Researcher: A tryptophan sits on a strand at one edge of this site, which spans strands and helices of a bacterial universal stress protein. The binder is a 73-residue minibinder.

Target sequence: MKLLVAVDLSDSTEIIVKKVEEIAKPLSAKVWIIHNAVPEPDVLEFKADPQAAREALAKKFHQEHRQIQEIAERMRTAGLDTTALLVHGPTVETILEEVEKLEVDMIVVGTHGRSAVYQLIMGSVSEGILHKSQCPVLVIPTRDAC

Starting binder: MTKDELVDKAYDYLKENGLRVYSDDYDEDNEKEITKEQAKEIIAKRGNVSLYDKEEGILRDVTEEGIREIKIR

Predicted complex (target, then binder):
Amino acid sequence: MKLLVAVDLSDSTEIIVKKVEEIAKPLSAKVWIIHNAVPEPDVLEFKADPQAAREALAKKFHQEHRQIQEIAERMRTAGLDTTALLVHGPTVETILEEVEKLEVDMIVVGTHGRSAVYQLIMGSVSEGILHKSQCPVLVIPTRDAC
Amino acid sequence: MTKDELVDKAYDYLKENGLRVYSDDYDEDNEKEITKEQAKEIIAKRGNVSLYDKEEGILRDVTEEGIREIKIR
Repeated sequence: MKLLVAVDLSDSTEIIVKKVEEIAKPLSAKVWIIHNAVPEPDVLEFKADPQAAREALAKKFHQEHRQIQEIAERMRTAGLDTTALLVHGPTVETILEEVEKLEVDMIVVGTHGRSAVYQLIMGSVSEGILHKSQCPVLVIPTRDAC
Repeated sequence: MTKDELVDKAYDYLKENGLRVYSDDYDEDNEKEITKEQAKEIIAKRGNVSLYDKEEGILRDVTEEGIREIKIR
């Protein structure tokens, strides 16, 4: 059984990862953990020094790569077969392409992304995946319990 | 293709084009080049290895499922 776990490397990531560890072990599941690297452009630095801006952007990608690899290593230490993917592109479309390519049996997403302002707002990525997925989607609540 | 063959494909492409090959998985500062043998050790252990060249600014993430390219600039 193959799970694809979408994370945004926010504080909610820990909640998702803990729940996946609980679920994946009984299933003997292969875990793919995926993050869509959407760099925050530093427009002012880019205009002033394009070389420095390219280096800063690359450094951000390297930092996110390190973060997702650390999560995967934690899961491997917990006994799960886990591979980390850093991808780039339109988030919903890119994730669904990986689901098909990897022959994923279930997608795991959180209810909220990096900007969780209100309980009633689901993240645009999670909503898009729910709308378009052809396989089961497990949705993990990622805000504090009320 | 095997993980080793996919590493060969990505690494040999970079070297044939005269590019230096770096990897976050080996040297997070990207100051030391990674060897092909080191890249193979990493993918065997982690399931992936990221190969980076500074000229094109492309990260090539190699897994058992293929090579994914990420354009930084």

Modeller: All structures and outcomes here are computed, with each effect on binding judged from a predicted interface rather than measured.

Researcher: The first step mutates the binder with R68W+R73I. What happens?

Modeller: Predicted affinity rises, and the pair becomes the current lead. Binder Arg68 formed a salt bridge with target Glu98 but sat near the like-charged Lys101. Trp68 hydrogen-bonds to Glu98, keeps Leu85, and also packs against Lys101 and Leu102. Binder Ile73 still meets target Arg54. Broader packing without repulsion plausibly helps, though neither mutation is isolated.

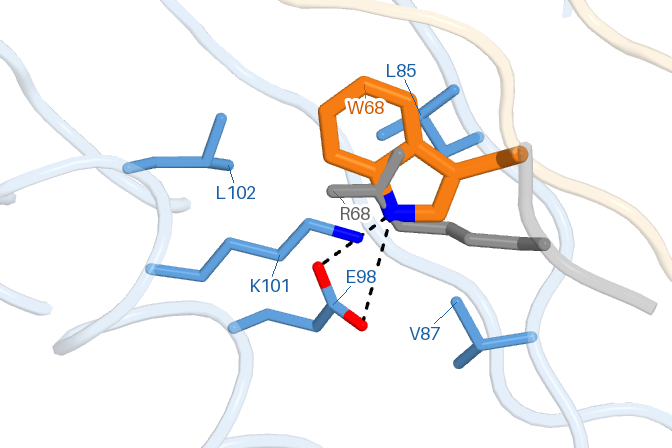
R68W beside target Leu85, Glu98, Lys101 and Leu102, with the old side chain gray, the new orange and the target blue. Each close-up shows one of several predicted models, with close polar atoms joined by dashes; a bond that most other predictions lack is treated as absent in the text.

Researcher: And D24E+R46Q?

Modeller: It scores far below the current lead. In a binder loop, Glu24 keeps hydrogen bonds to target His62 and His65 but stops packing against His65 and Arg66. On the binder's second helix, Gln46 loses arginine's salt bridge to target Glu73 and the backbone hydrogen bond with Arg76. Either loss could matter.

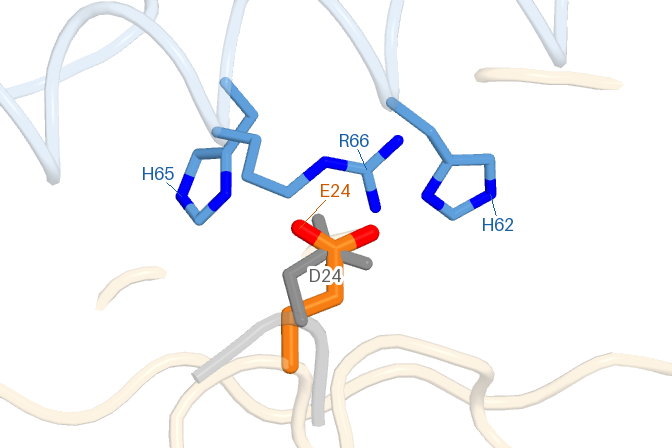
D24E with target His62, His65 and Arg66.

Researcher: What about N48Q+I73F?

Modeller: This comes out ahead in the prediction, and both are carried forward. Binder loop residue Gln48 retains asparagine's contacts with target Gln69 and Thr83, while its longer amide adds hydrogen bonds to Arg76 and the Ala84 backbone. Binder Phe73 rests on target Arg54, as isoleucine did. The extra reach may help, but the credit belongs to the pair.

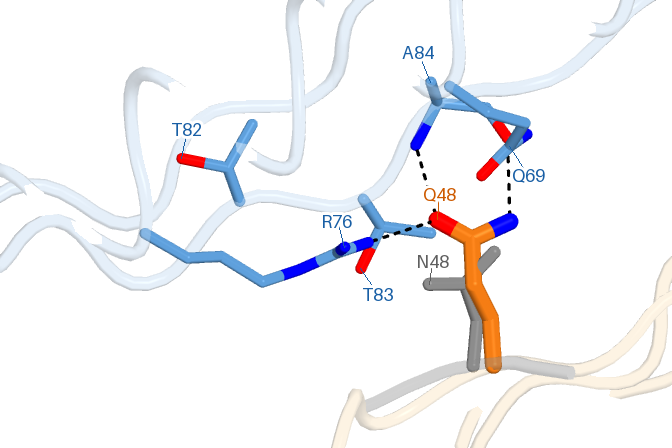
N48Q among target Gln69, Arg76, Thr83 and Ala84.

Researcher: Then Q48R alone?

Modeller: The calculation strongly disfavors it. Binder Arg48 keeps the bond to target Gln69, loses Thr83 and Ala84, and puts positive charge beside Arg76, formerly a hydrogen-bond partner. The pose shifts, perhaps through that repulsion.

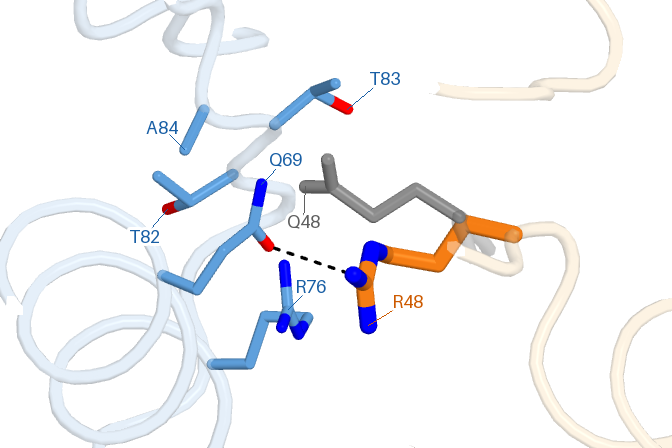
Q48R near target Gln69, Arg76 and Ala84.

Researcher: How does E65D+W68K fare?

Modeller: Predicted affinity falls sharply. The binder's shorter Asp65 keeps target Leu102 but loses Trp32. Lys68, on the binder's third strand, pairs with target Glu98 and touches Val87, but approaches the positive Lys101 and gives up tryptophan's broad packing. A salt bridge seems poor compensation.

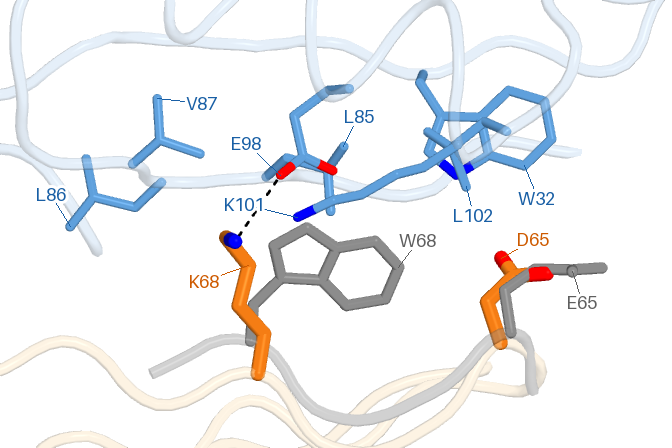
W68K+E65D facing target Trp32, Glu98, Lys101 and Leu102.

Researcher: What does Y52F do?

Modeller: It lands far behind in the prediction. Either ring on the binder's first strand packs against target His62, so only a hydroxyl goes. Elsewhere, binder Asp24 loses its bond to target His65 while other contacts form. The contacts don't clearly explain so large a drop.

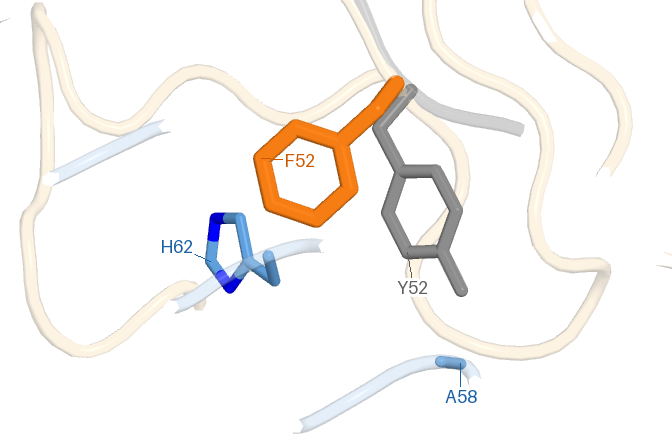
Y52F beside target Ala58 and His62.

Researcher: And E56F?

Modeller: The calculation favors it, so it joins the current lead. Neither glutamate nor phenylalanine in this binder loop touches the target consistently, leaving the gain unexplained.

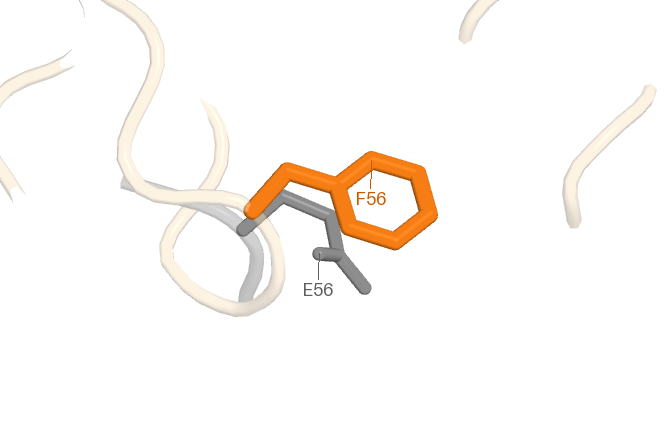
E56F, with no target residue close enough to draw.

Researcher: Next, D61V+E65K?

Modeller: It scores far lower, with no reliable pose. Asp61, on the binder's second strand, hydrogen-bonded to target His65 and packed against Leu85; valine's side chain cannot hydrogen-bond. E65K reverses the charge where the binder met target Trp32 and Leu102. Either could be responsible.

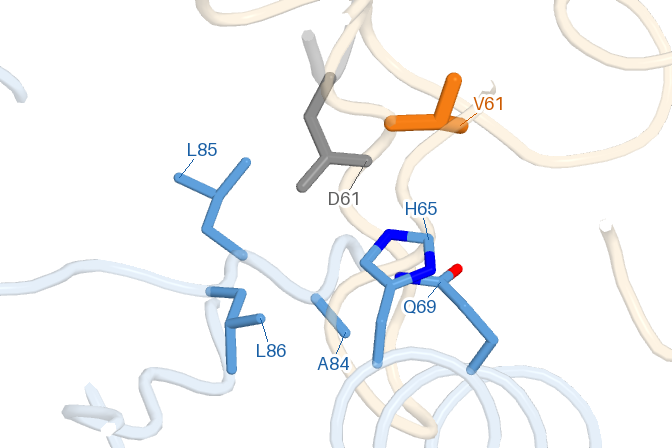
D61V laid onto the earlier pose, near target His65 and Leu85.

Researcher: What of R46F+F73R?

Modeller: Predicted affinity drops steeply, and the binder's placement becomes uncertain. Binder Arg46 had a backbone hydrogen bond with target Arg76, and binder Phe73 lay against target Arg54. Arginine there might be repelled, although the starting design had one.

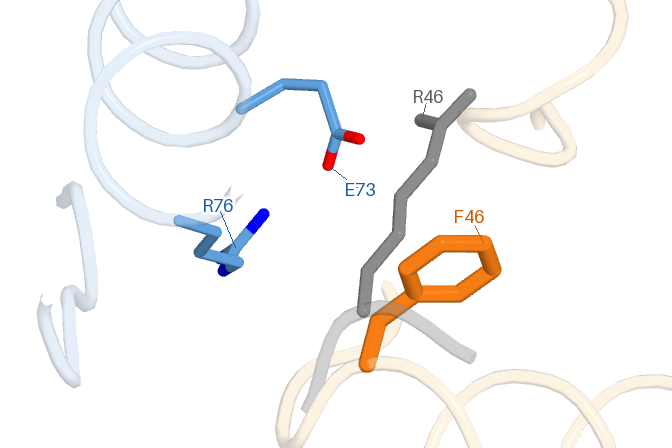
R46F near target Glu73 and Arg76.

Researcher: Suppose Q48R+I70F?

Modeller: That scores below the current lead. Binder Arg48 again trades hydrogen bonds for a like charge near target Arg76. Phe70, on the binder's third strand, keeps isoleucine's contacts with target Phe61, Leu86, Val87 and His88 and adds Ala37, yet the pair still trails.

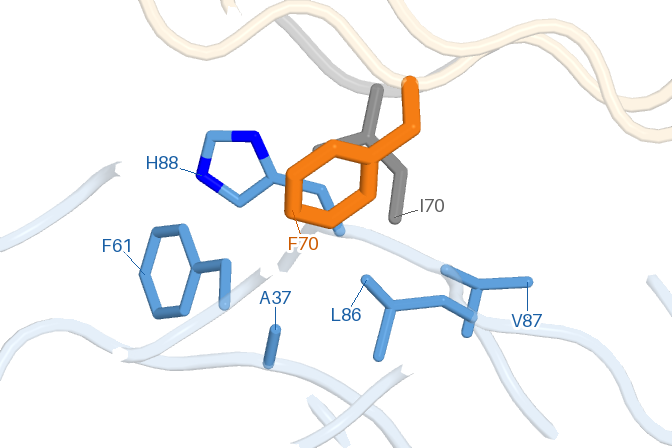
I70F against target Ala37, Phe61, Leu86, Val87 and His88.

Researcher: And W68R+I72L?

Modeller: The prediction puts it far behind. Binder Arg68 regains the salt bridge to target Glu98, but also the unfavorable neighbor Lys101, and loses Trp32 and Leu102. In the binder's tail, Leu72 keeps target Ala58 and Phe61 while swapping Leu57 for His62. Both give up hydrophobic contact, a plausible cost.

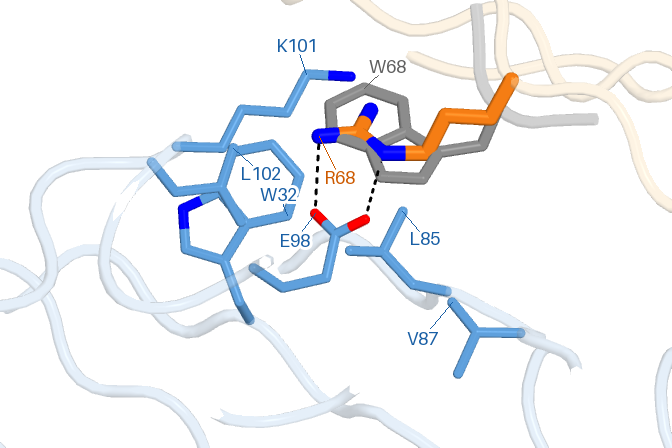
W68R with target Trp32, Leu85, Glu98, Lys101 and Leu102.

Researcher: How about D25H+E65F?

Modeller: Predicted affinity is about unchanged, and the current lead stays. Binder His25 hydrogen-bonds to target Gln69, which aspartate only grazed, but binder Gln48 loses its bond to target Arg76. Binder Phe65 covers target Trp32 and Leu102 as glutamate did, suggesting that reach matters more than charge there.

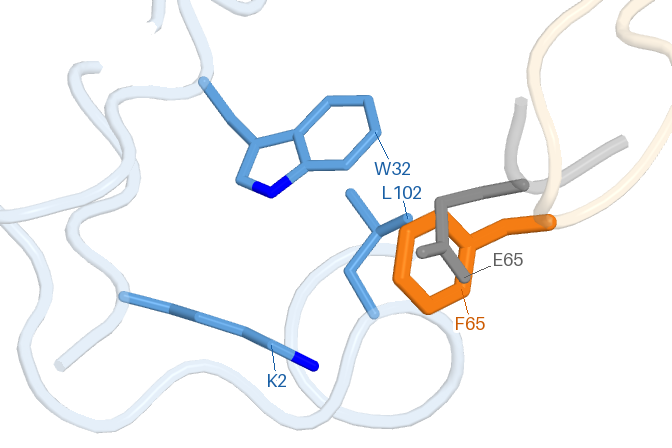
E65F beside target Lys2, Trp32 and Leu102.

Researcher: Then D25P+Q48E?

Modeller: It is heavily disfavored by the calculation. Binder Glu48 forms a salt bridge with target Arg76 but loses Gln69 and the Ala84 backbone, perhaps because a carboxylate cannot donate hydrogen bonds as an amide does. Binder Pro25 has no lasting target contact and might also distort its loop.

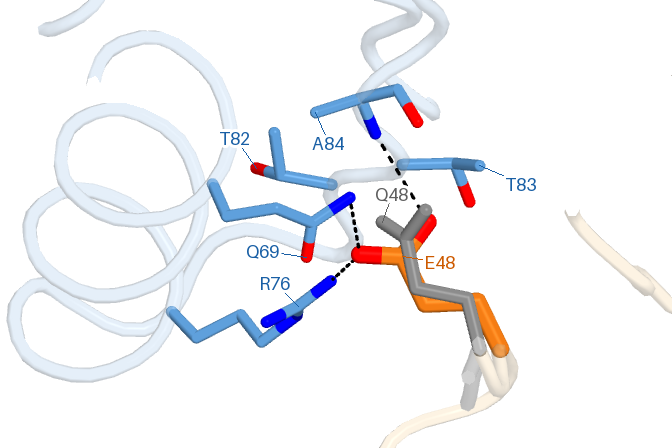
Q48E among target Gln69, Arg76, Thr83 and Ala84.

Researcher: What happens with D61L+F73L?

Modeller: It scores far below the current lead, and no dependable pose emerges. Binder Leu61 cannot replace aspartate's hydrogen bond to target His65, and Leu73 removes the ring that lay on target Arg54. Their shares can't be separated.

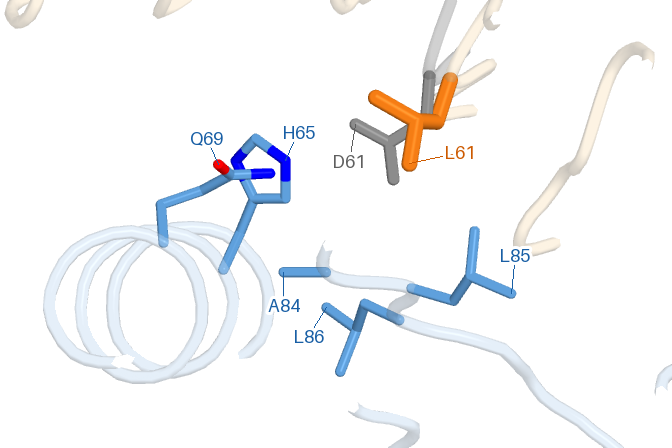
D61L near target His65 and Leu85.

Researcher: And W68R+I70L?

Modeller: Predicted affinity plunges, with the binding position unresolved. These neighbors on the binder's third strand covered a largely hydrophobic stretch, including target Leu85, Leu86, Val87 and Leu102. Adding charge and changing the branching may spoil that fit.

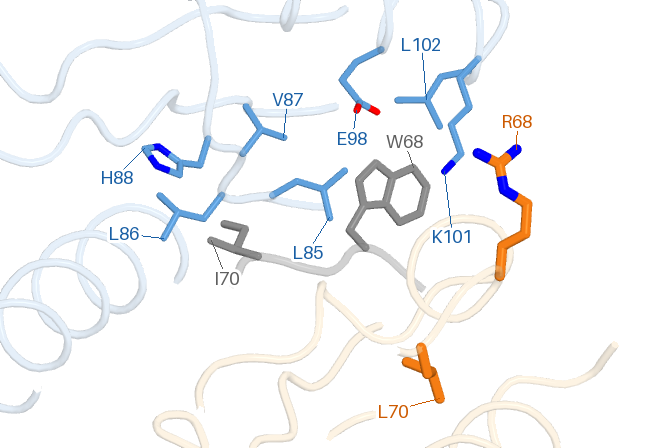
W68R+I70L laid onto the earlier pose, by target Leu85, Val87, Glu98 and Leu102.

Researcher: What about S50T+I70F?

Modeller: It comes out behind in the prediction. Thr50, on the binder's first strand, packs against and hydrogen-bonds to target His65, which serine hardly reached. Binder Phe70 again adds target Ala37. These added contacts don't explain the decline.

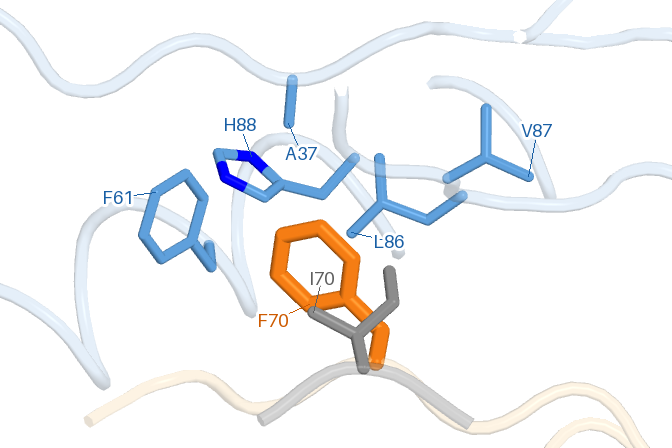
I70F amid target Ala37, Phe61, Val87 and His88.

Researcher: Next is D24P+T63D.

Modeller: The calculation disfavors it by a wide margin. Binder Pro24 only brushes target His65, losing aspartate's hydrogen bonds to both histidines. Asp63, on the binder's second strand, keeps target Thr83, hydrogen-bonds to it and Trp32, and pairs with Lys30. But the pose shifts, and binder Trp68 loses packing against target Glu98 and Lys101.

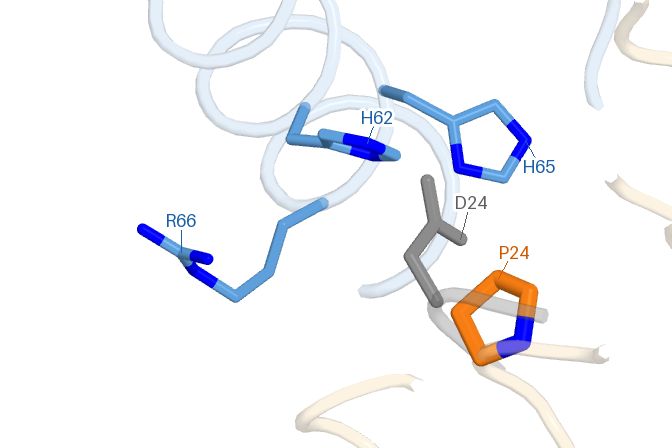
D24P with target His62, His65 and Arg66.

Researcher: And D61A+F73L?

Modeller: It scores much lower. Binder Ala61 loses the bond to target His65 and scarcely reaches Leu85, while binder Leu73 only skims target Phe46 and Arg54. Both smaller side chains seem to leave gaps.

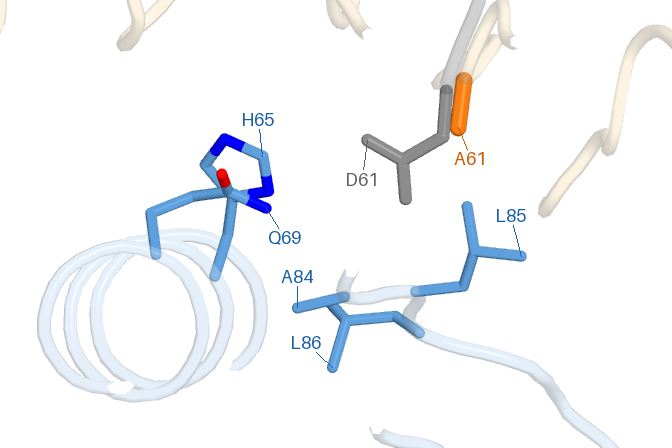
D61A near target His65 and Leu85.

Researcher: How does E65D+I70Q do?

Modeller: Predicted affinity falls a long way. Binder Asp65 pairs with target Lys30 and keeps Trp32 but loses Leu102. Binder Gln70 hydrogen-bonds to the target's His88 backbone and keeps Phe61 and Val87, yet stops packing against Leu86 and His88. Polar gains apparently don't repay the lost packing.

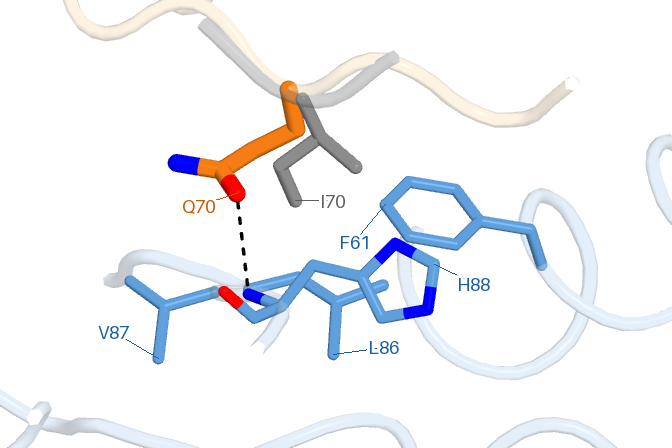
I70Q against target Phe61, Leu86, Val87 and His88.

Researcher: Which design is best overall?

Modeller: The one carrying N48Q+E56F+R68W+R73F. It scores far above the start, with a confidently predicted interface.

Final binder: MTKDELVDKAYDYLKENGLRVYSDDYDEDNEKEITKEQAKEIIAKRGQVSLYDKEFGILRDVTEEGIWEIKIF

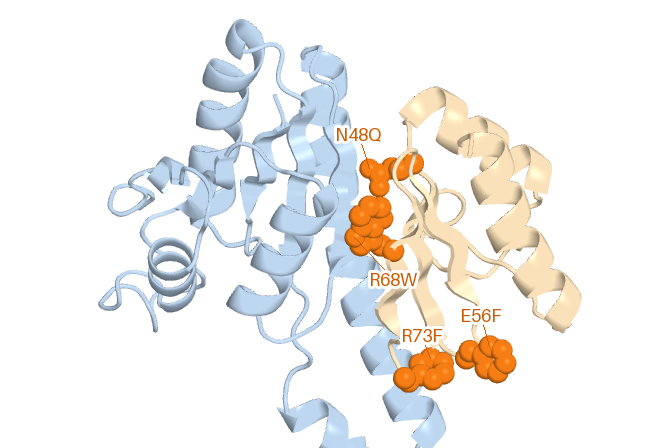
The final complex, target pale blue and binder pale orange, with side chains that differ from the start as orange spheres.

Researcher: So what does this target want?

Modeller: The predictions favor hydrophobic packing flanked by well-placed hydrogen bonds. On the binder, that means tryptophan at 68 over target Trp32, Leu85 and Leu102, isoleucines at 70 and 72 around target Phe61, and phenylalanine at 73 against target Arg54. They favor glutamine at 48 linking target Gln69, Arg76 and Ala84, aspartates at 24 and 61 for the target's histidines, Arg46, and a side chain at 65 that reaches both target Trp32 and Leu102.

Most of that evidence comes from paired mutations. The preferences for binder Tyr52 and Phe56 come from single changes, but lack a clear explanation. The predictions argue against positive charge near target Arg76 or Lys101, against nonpolar replacements for the binder's Asp24 and Asp61, and against trading packing or several hydrogen bonds for a salt bridge.